# Fitting a nanobody to a Shewanella helix-turn-helix protein

How does a binder cover an oily surface that has positive charges scattered through it? Burying hydrophobic side chains is favorable, but taking water away from arginine or lysine has a cost. This site, on a helix-turn-helix domain-containing protein from Shewanella, poses both problems at once.

The target sequence is: MSNQAVDPLTMYIDQHRLVTTDDILNLTGFSRSTIDRWRAKGIFPQPAFKQGGSNVWLLRDVHRWLETRISNGG

The starting nanobody is: QVQLVESGGGLAKPGGSLRLSCVATGTDEYILEFGWYRQAPGKDRELVAEITDNRRTNYADSVKGRFTISRDDAKNAVYLQMSDLKSEDTAVYYCNIEAISLTRGRLGKNFYWGQGTRVTVSS

Computed backbone of the complex, before any changes:
């Protein structure tokens, strides 16, 4: 067997996980200025909401954004 | 190696039209944005138009209503339709891209520039 299937609860939690800008920087390695510029240009997904003045995304939206762009190879 | 090849430049009369093309080759990176810039003699390079992978566009005020940017992702190409050309549009036009990739488990972004195509608008 090449890979173990992720159980449904873990998949559901991962899909609804919330991430901040700092989480995105840590996940991707891109700079804050890059993420801010992409947001301003409409390239990067919009945050789901703000909490305490901080932008918050669904992890699944960030992951989908990366996956459709990296997996497609340009 | 990534190459951006511009074409379609040349001579035009005031009020005329030209269509510039730029094709990106030598990469499997995903192109987030294409841009067209220009540099007139003795001036700094300036943005003309840009288009994102979501097809959101932005134009310099000096070209709004006269120029139209478009992209063809199947060909990795960007186009600039220039209409109602003016002498002020005389410049070398450059395309550029911002692209992302995954290399050895690391995400990256890169900017690439073309060599330019000359546009001359004169009587």
């Amino acid at each position: 067997m090449s890979n173990q299937a992720v159980d449904p609860l873990t998949m559901y939690i991962d899909q609804h996980r919330l991430v901040t800008t700092d989480d995105i920087l840590n996940l991707t390695g891109f700079s804050r200025s890059t993420i801010d510029r992409w947001r301003a240009k409409g390239i990067f997904p919009q945050p789901a909401f703000k909490q305490g003045g901080s932008n918050v995304w669904l992890l699944r939206d960030v992951h989908r954004w990366l996956e459709t762009r990296i997996s497609n190879g340009g | 190696q990534v190459q951006l090849v511009e074409s379609g430049g040349g001579l035009a009369k005031p009020g005329g039209s030209l269509r510039l093309s730029c094709v990106a080759t030598g990469t499997d990176e995903y192109i987030l944005e294409f841009g067209w810039y220009r540099q007139a003699p003795g001036k700094d390079r300036e943005l003309v138009a840009e288009i994102t992978d979501n097809r959101r566009t932005n134009y310099a005020d000096s070209v709004k209503g006269r120029f139209t940017i478009s992209r063809d992702d199947a060909k990795n190409a960007v186009y600039l339709q220039m209409s109602d050309l003016k002498s002020e549009d005389t410049a070398v036009y450059y395309c550029n891209i911002e692209a992302i990739s995954l290399t050895r488990g690391r995400l990256g972004k890169n900017f690439y520039w073309g060599q330019g195509t000359r546009v001359t608008v004169s009587s």

Residues are numbered sequentially along each chain, without an antibody numbering scheme. All structures and outcomes here come from computer prediction, and none is measured. Each variant alters the incumbent, the best design so far, and its changes carry forward only if it takes over that role. Target residues are marked as such, and all others belong to the binder.

## 1. Positions 56, 98 and 108

Arg56 in CDR2 rests against target Lys41. In CDR3, Glu98 forms a salt bridge with target Arg37 and both hydrogen-bonds to and lies against target Trp38, while Gly108 grazes target Phe30. With serine in place of Arg56, aspartate in place of Glu98 and arginine in place of Gly108, would you predict a stronger or weaker binder?

Weaker. Asp98 keeps the polar bonds but no longer lies against the tryptophan, Ser56 loses steady contact, and Arg108 stays marginal. Although Phe111 now meets target Arg37, the shorter side chains may cover too little surface.

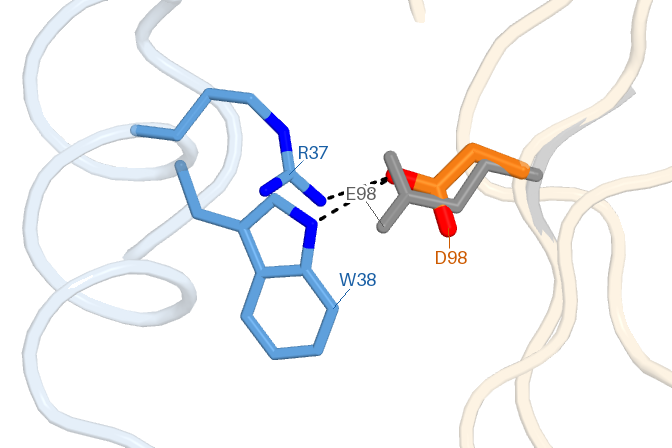
Aspartate in place of Glu98 near target Arg37 and Trp38, with the old side chain gray, the new one orange and target residues blue. Throughout, dashed lines are the polar contacts of just the one model drawn; the text goes by what most predictions agree on, which may be fewer bonds.

## 2. Positions 30, 32, 98 and 100

In CDR1, Tyr30 leans on target Arg69, and Leu32 nestles among target Trp38, Ile43 and Trp65. Glu98 pairs with target Arg37, and Ile100 meets target Trp38, Trp65 and Arg69. Do threonine in place of Tyr30, glutamate in place of Leu32, phenylalanine in place of Glu98 and methionine in place of Ile100 strengthen or weaken the modelled complex?

They weaken it greatly, leaving no reliable binding arrangement. Burying a charge at 32 and removing the salt bridge at 98 are both plausible causes.

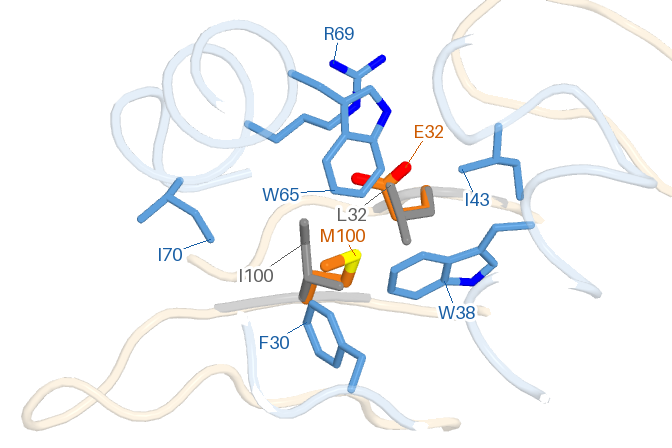
Methionine in place of Ile100 and glutamate in place of Leu32, overlaid on the incumbent's pose near target Trp38, Ile43, Trp65 and Arg69.

## 3. Position 109

Lys109 in CDR3 lies along target Thr34 and Trp38, close to the like charge of target Arg37. Tell me, does phenylalanine in place of Lys109 compromise predicted binding?

Yes, it does. The ring reaches target Phe30, Thr34 and Trp38, but Ile100 trades target Trp38 for target Phe30. The bulk may disturb its neighbor enough to outweigh any relief from repulsion.

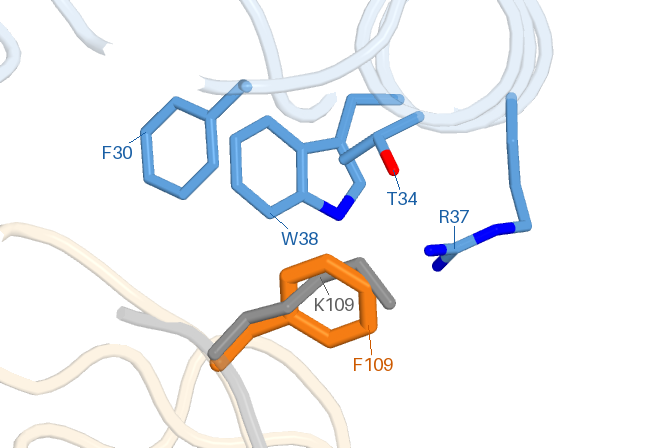
Phenylalanine in place of Lys109, with target Phe30, Thr34, Arg37 and Trp38.

## 4. Position 109

In what direction, if any, does asparagine in place of Lys109, the same residue beside target Thr34, Arg37 and Trp38, move predicted binding?

Upward, and this variant becomes the incumbent. Asn109 sits against target Phe30 and Trp38. A compact, neutral amide probably removes the repulsion without crowding the site.

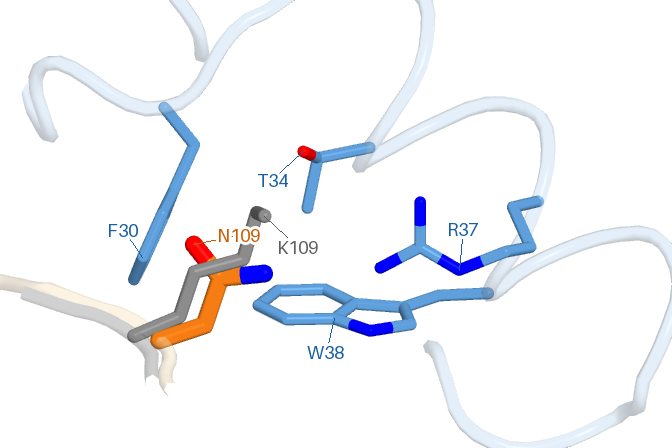
Asparagine in place of Lys109, with target Phe30, Thr34, Arg37 and Trp38.

## 5. Position 32

Leu32 touches target Trp38, Ile43 and Trp65. With glycine in place of Leu32, would you expect a stronger or weaker binder?

Far weaker, with no dependable docking. Glycine presumably leaves this hydrophobic patch unfilled and may also loosen CDR1.

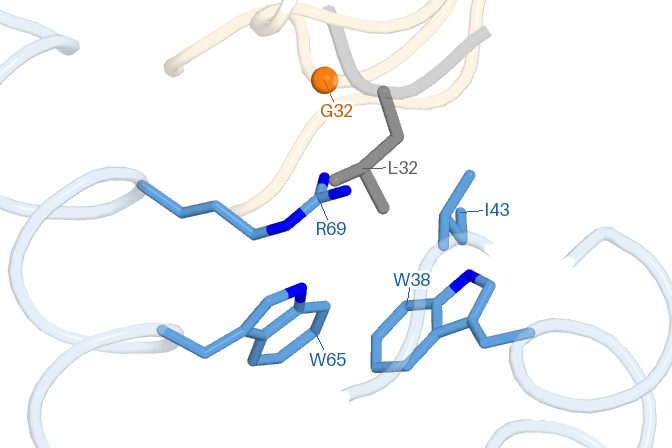
Glycine in place of Leu32, with target Trp38, Ile43, Trp65 and Arg69.

## 6. Positions 30, 33 and 111

Tyr30 contacts target Arg69, Glu33 in CDR1 forms a salt bridge with target Lys41, and Phe111 in CDR3 skims target Arg37. Do phenylalanine in place of Tyr30, arginine in place of Glu33 and isoleucine in place of Phe111 strengthen or weaken the predicted complex?

They weaken it sharply, and its geometry becomes uncertain. A positive charge facing the target's lysine is a likely culprit, though it is not tested alone.

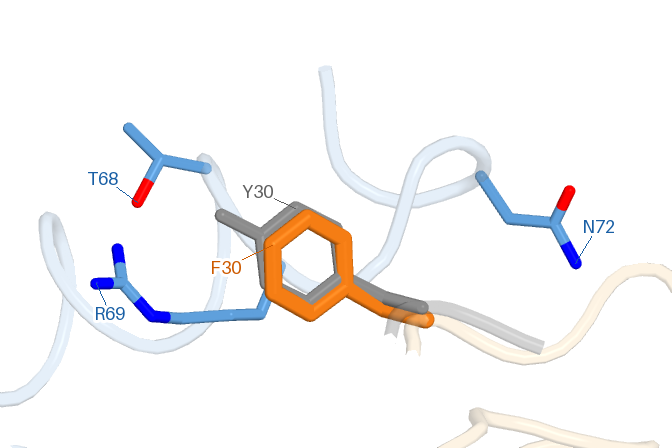
Phenylalanine in place of Tyr30, with target Thr68, Arg69 and Asn72.

## 7. Positions 33, 98 and 102

Glu33 and Glu98 pair with target Lys41 and Arg37 respectively, and Leu102 in CDR3 touches target Ile70. Is modelled binding compromised by phenylalanine in place of Glu33, asparagine in place of Glu98 and isoleucine in place of Leu102?

Yes, severely, and no trustworthy complex emerges. Removing both acids together may leave this positive surface poorly compensated.

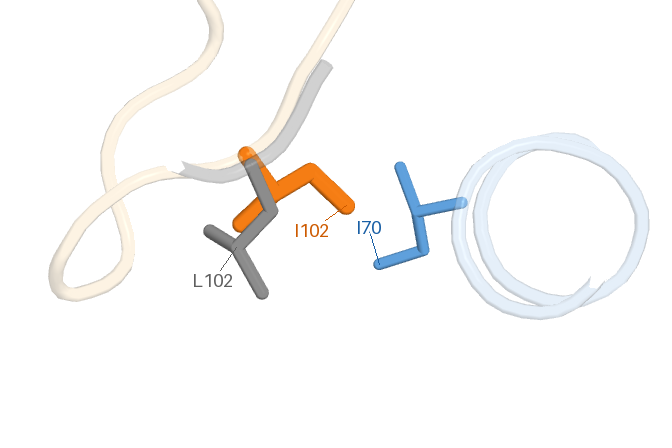
Isoleucine in place of Leu102, overlaid on the incumbent's pose beside target Ile70.

## 8. Position 109

Asn109 rests on target Phe30 and Trp38. Which way, if at all, does arginine in place of Asn109 move predicted binding?

Downward. Arginine keeps those contacts and hydrogen-bonds to target Thr34, but it brings positive charge back near target Arg37. Repulsion and extra bulk probably cost more than the new bond supplies.

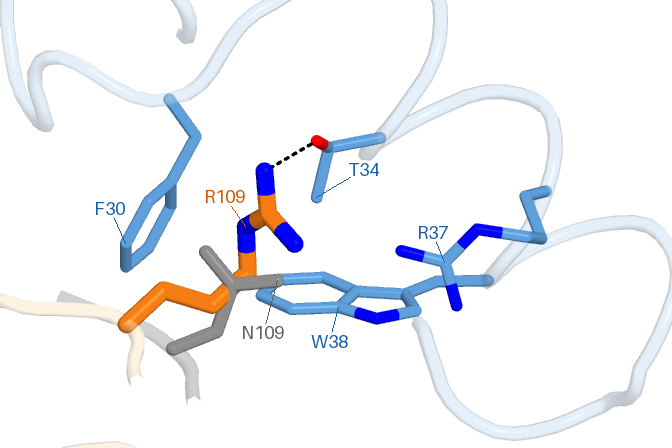
Arginine in place of Asn109, with target Phe30, Thr34, Arg37 and Trp38.

## 9. Positions 30, 101 and 108

Tyr30 lies against target Arg69, while in CDR3 Ser101 brushes target Ile70 and Gly108 brushes target Phe30. Given histidine in place of Tyr30, glycine in place of Ser101 and tyrosine in place of Gly108, is the predicted binder stronger or weaker?

Stronger, and all three changes pass into the new incumbent. Each position keeps much the same contact, and Asp28 settles against target Gly74. These small differences do not explain the gain.

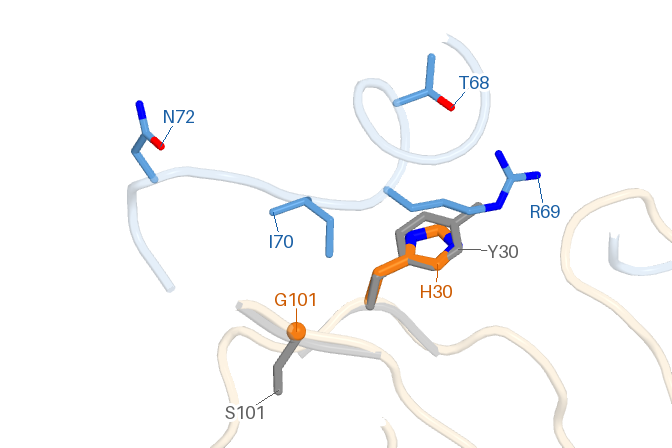
Histidine in place of Tyr30 and glycine in place of Ser101, near target Arg69 and Ile70.

## 10. Positions 33, 53, 107 and 110

Glu33 pairs with target Lys41 and touches target Ile43, and Asp53 in CDR2 pairs with target Arg69. In CDR3, Leu107 contacts target Thr28, Phe30, Leu66 and Ile70, while Asn110 has no lasting partner. Do isoleucine in place of Glu33, glutamate in place of Asp53, alanine in place of Leu107 and histidine in place of Asn110 strengthen or weaken the computed complex?

They strengthen it, and this variant takes over as incumbent. Ile33 gives up the salt bridge but touches the same residues, Glu53 keeps its bridge, and His110 remains unengaged. Ala107 loses target Leu66 and Ile70 but forms a backbone-to-backbone hydrogen bond with target Gly29. Arg106 and Arg56 gain hydrogen bonds to the backbone of target Asn26 and Lys41, respectively. The smaller residue at 107 may let CDR3 draw closer, though no single change can be credited.

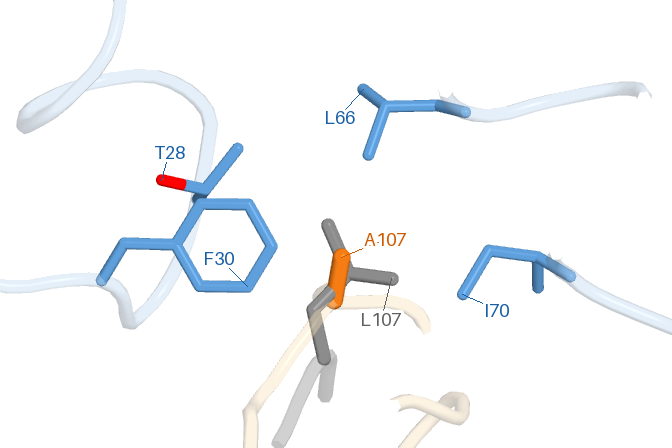
Alanine in place of Leu107, with target Thr28, Phe30, Leu66 and Ile70.

## 11. Positions 102, 106, 109 and 111

Leu102 meets target Ile70, and Arg106 bonds to the backbone of target Asn26 and Thr28. Asn109 touches target Phe30 and Trp38, and Phe111 grazes target Arg37. Do phenylalanine in place of Leu102, lysine in place of Arg106, isoleucine in place of Asn109 and tryptophan in place of Phe111 compromise predicted binding?

Yes, badly. Phe102 and Trp111 keep similar contacts and Ile109 adds target Thr34, but Lys106 has no steady partner. Arg56, Glu98 and Ala107 also lose contacts, suggesting that added bulk and lost hydrogen bonds unsettle the wider interface.

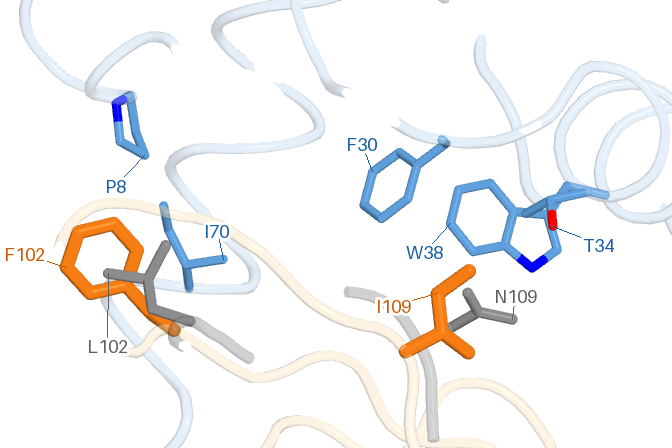
Isoleucine in place of Asn109 and phenylalanine in place of Leu102 near target Phe30, Thr34, Trp38 and Ile70, with the incumbent overlaid on the variant's pose.

## 12. Positions 32, 98 and 108

Leu32 occupies the patch around target Trp65, Glu98 engages target Arg37 and Trp38, and Tyr108 now lies against target Gly29. Where does predicted binding go with glycine in place of Leu32, serine in place of Glu98 and glycine in place of Tyr108?

Steeply downward, with no credible placement. Gly32 has a similar effect alone in variant 5, so this says little about the other changes.

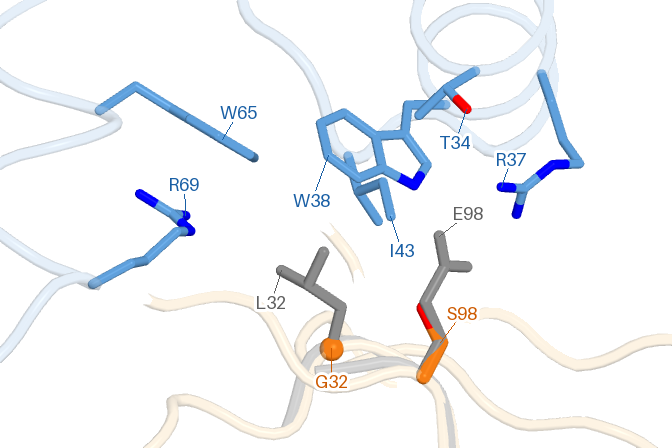
Glycine in place of Leu32 and serine in place of Glu98, overlaid on the incumbent's pose near target Arg37, Trp38, Ile43 and Trp65.

## 13. Positions 28, 50 and 108

Asp28 in CDR1 touches target Gly73, Glu50 in CDR2 forms a salt bridge with target Lys41, and Tyr108 meets target Gly29. With leucine in place of Asp28, phenylalanine in place of Glu50 and proline in place of Tyr108, would you predict a stronger or weaker binder?

Much weaker, and its position on the target is unresolved. The lysine loses its remaining acidic partner, and proline may distort the backbone next to Ala107.

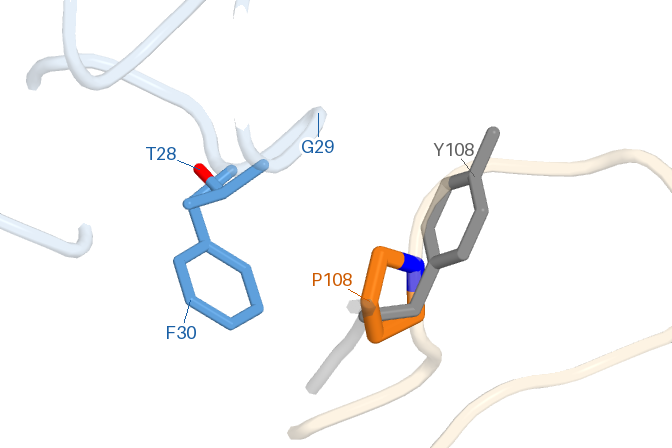
Proline in place of Tyr108, with target Thr28, Gly29 and Phe30.

## 14. Positions 52, 54 and 109

In CDR2, Thr52 rests on target Ile43 and Asn54 hydrogen-bonds to the backbone of target Gly42. Asn109 meets target Phe30 and Trp38. Do serine in place of Thr52, isoleucine in place of Asn54 and serine in place of Asn109 strengthen or weaken the modelled complex?

They weaken it. Ser109 keeps the same neighbors, but Ser52 only skims target Ile43, and Ile54 trades its hydrogen bond for contact with that residue. The exchange may not repay what CDR2 loses.

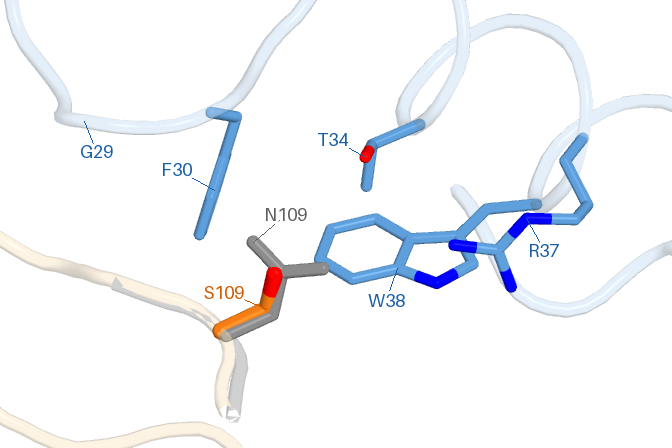
Serine in place of Asn109, near target Phe30, Thr34, Arg37 and Trp38.

## 15. Positions 28, 30, 58 and 108

Asp28, His30 and Tyr108 touch target Gly73, Arg69 and Gly29 respectively, while Asn58 in CDR2 makes no lasting contact. Tell me whether serine in place of Asp28, phenylalanine in place of His30, threonine in place of Asn58 and serine in place of Tyr108 compromise predicted binding.

No, it is about the same, and the incumbent stays. The binder's Phe30 still meets target Arg69, both serines make only glancing contact, and Thr58 stays clear. These positions appear tolerant, although opposing effects could cancel.

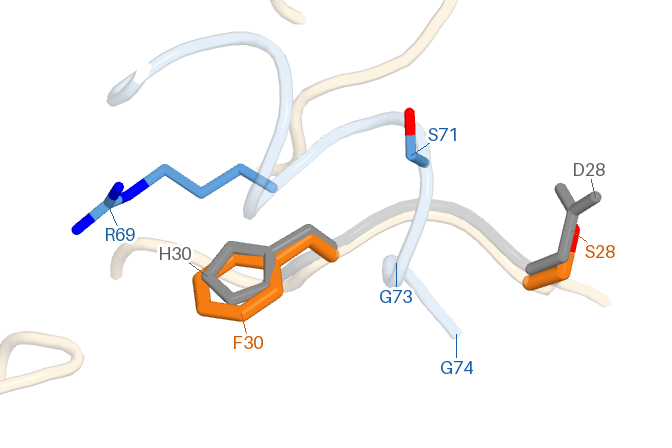
Serine in place of Asp28 and phenylalanine in place of His30, with target Arg69, Ser71, Gly73 and Gly74.

## 16. Position 50

Glu50 pairs with target Lys41. In what direction, if any, does glutamine in place of Glu50 move predicted binding?

Downward. The salt bridge becomes a hydrogen bond, Thr52 gains contact with the lysine, and Leu32 loses target Ile43. Since the two side chains are nearly the same shape, the charge itself probably matters.

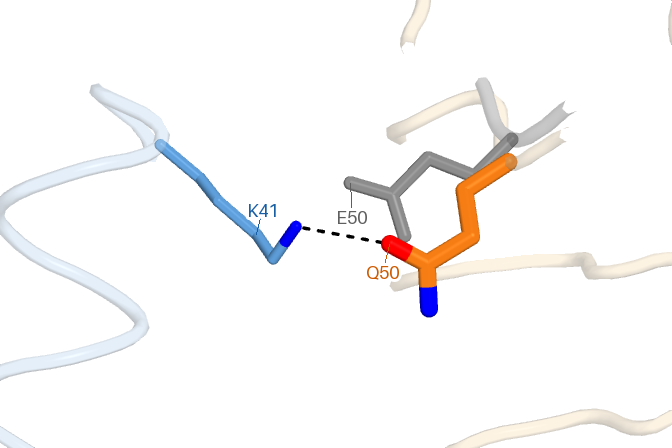
Glutamine in place of Glu50, beside target Lys41.

## 17. Position 108

Tyr108 lies against target Gly29. With serine in place of Tyr108, is the predicted binder stronger or weaker?

Neither; it is comparable, and the incumbent keeps its tyrosine. Serine only brushes target Gly29 and Phe30, so the ring seems to contribute little.

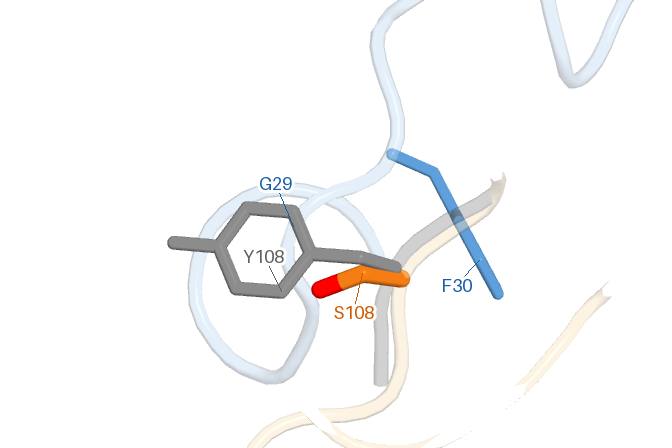
Serine in place of Tyr108, with target Gly29 and Phe30.

## 18. Position 109

Asn109 contacts target Phe30 and Trp38. Does methionine in place of Asn109 strengthen or weaken the predicted complex?

It weakens it, even though methionine keeps those contacts and adds target Thr34. Methionine is uncharged, so repulsion cannot be the whole story here. The space seems to suit a compact polar group better than a larger one.

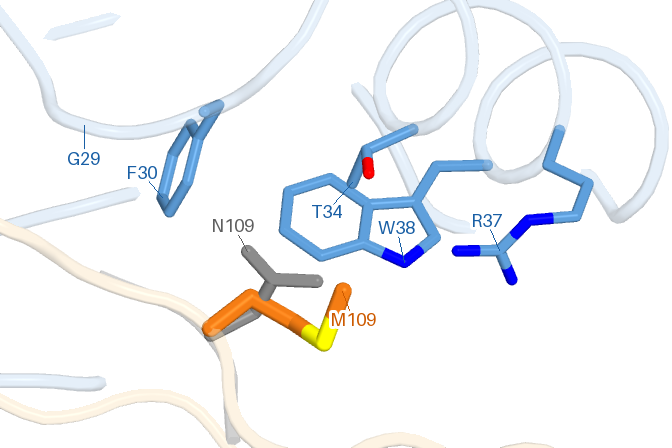
Methionine in place of Asn109, near target Phe30, Thr34, Arg37 and Trp38.

## 19. Positions 32, 101 and 108

Leu32 sits among target Trp38, Ile43 and Trp65, Gly101 skims target Ile70, and Tyr108 touches target Gly29. Is computed binding compromised by tryptophan in place of Leu32, aspartate in place of Gly101 and tryptophan in place of Tyr108?

Yes, heavily, and no convincing arrangement is found. Tryptophan may overfill the space that leucine fits, though the other changes could share the blame.

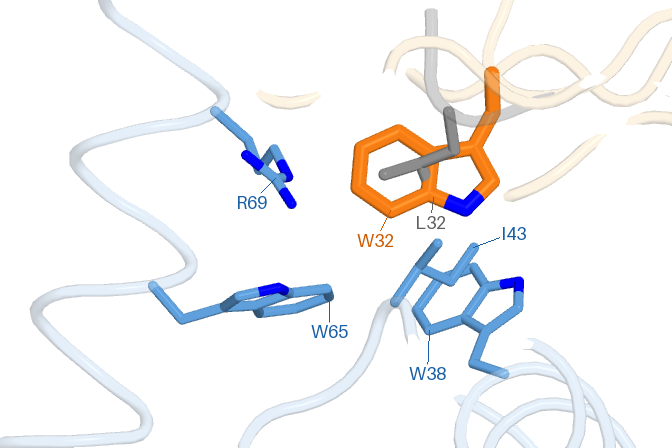
Tryptophan in place of Leu32, with target Trp38, Ile43, Trp65 and Arg69.

## What does this target want from a binder?

The best design is variant 10, which has a confidently modelled interface and is predicted to bind far better than the start. It carries His30, Ile33, Glu53, Gly101, Ala107, Tyr108, Asn109 and His110.

Its sequence is: QVQLVESGGGLAKPGGSLRLSCVATGTDEHILIFGWYRQAPGKDRELVAEITENRRTNYADSVKGRFTISRDDAKNAVYLQMSDLKSEDTAVYYCNIEAIGLTRGRAYNHFYWGQGTRVTVSS

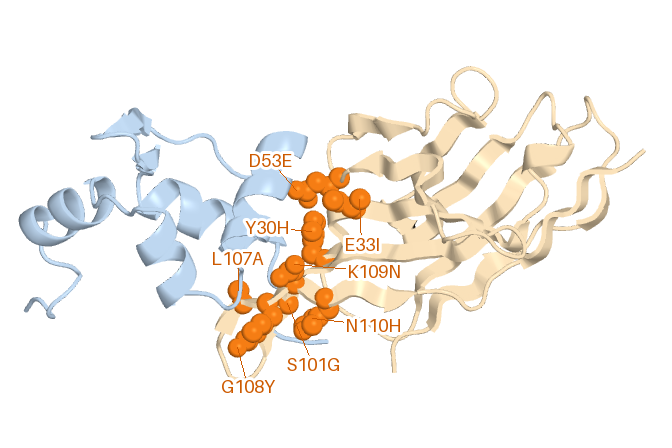
The final complex, with the target pale blue, the binder pale orange and side chains that differ from the start as orange spheres.

The predictions favor medium-sized aliphatic side chains at the center, with Leu32 and Ile100 against target Trp38 and Trp65, flanked by Ile33 and Leu102. Around them, acids meet the target's positive charges: Glu50 with target Lys41, Glu53 with target Arg69 and Glu98 with target Arg37. Asn54, Arg56, Arg106 and the backbone of Ala107 hydrogen-bond to the target's backbone. Of these positions, only 32 and 50 are tested singly.

At 109, the predictions favor compact, neutral asparagine over positive or larger hydrophobic residues, even when those touch more of the target. Position 108 accepts serine about as well as tyrosine. The clearest things to avoid are removing the side chain at 32, neutralizing Glu50 and putting bulk or positive charge at 109.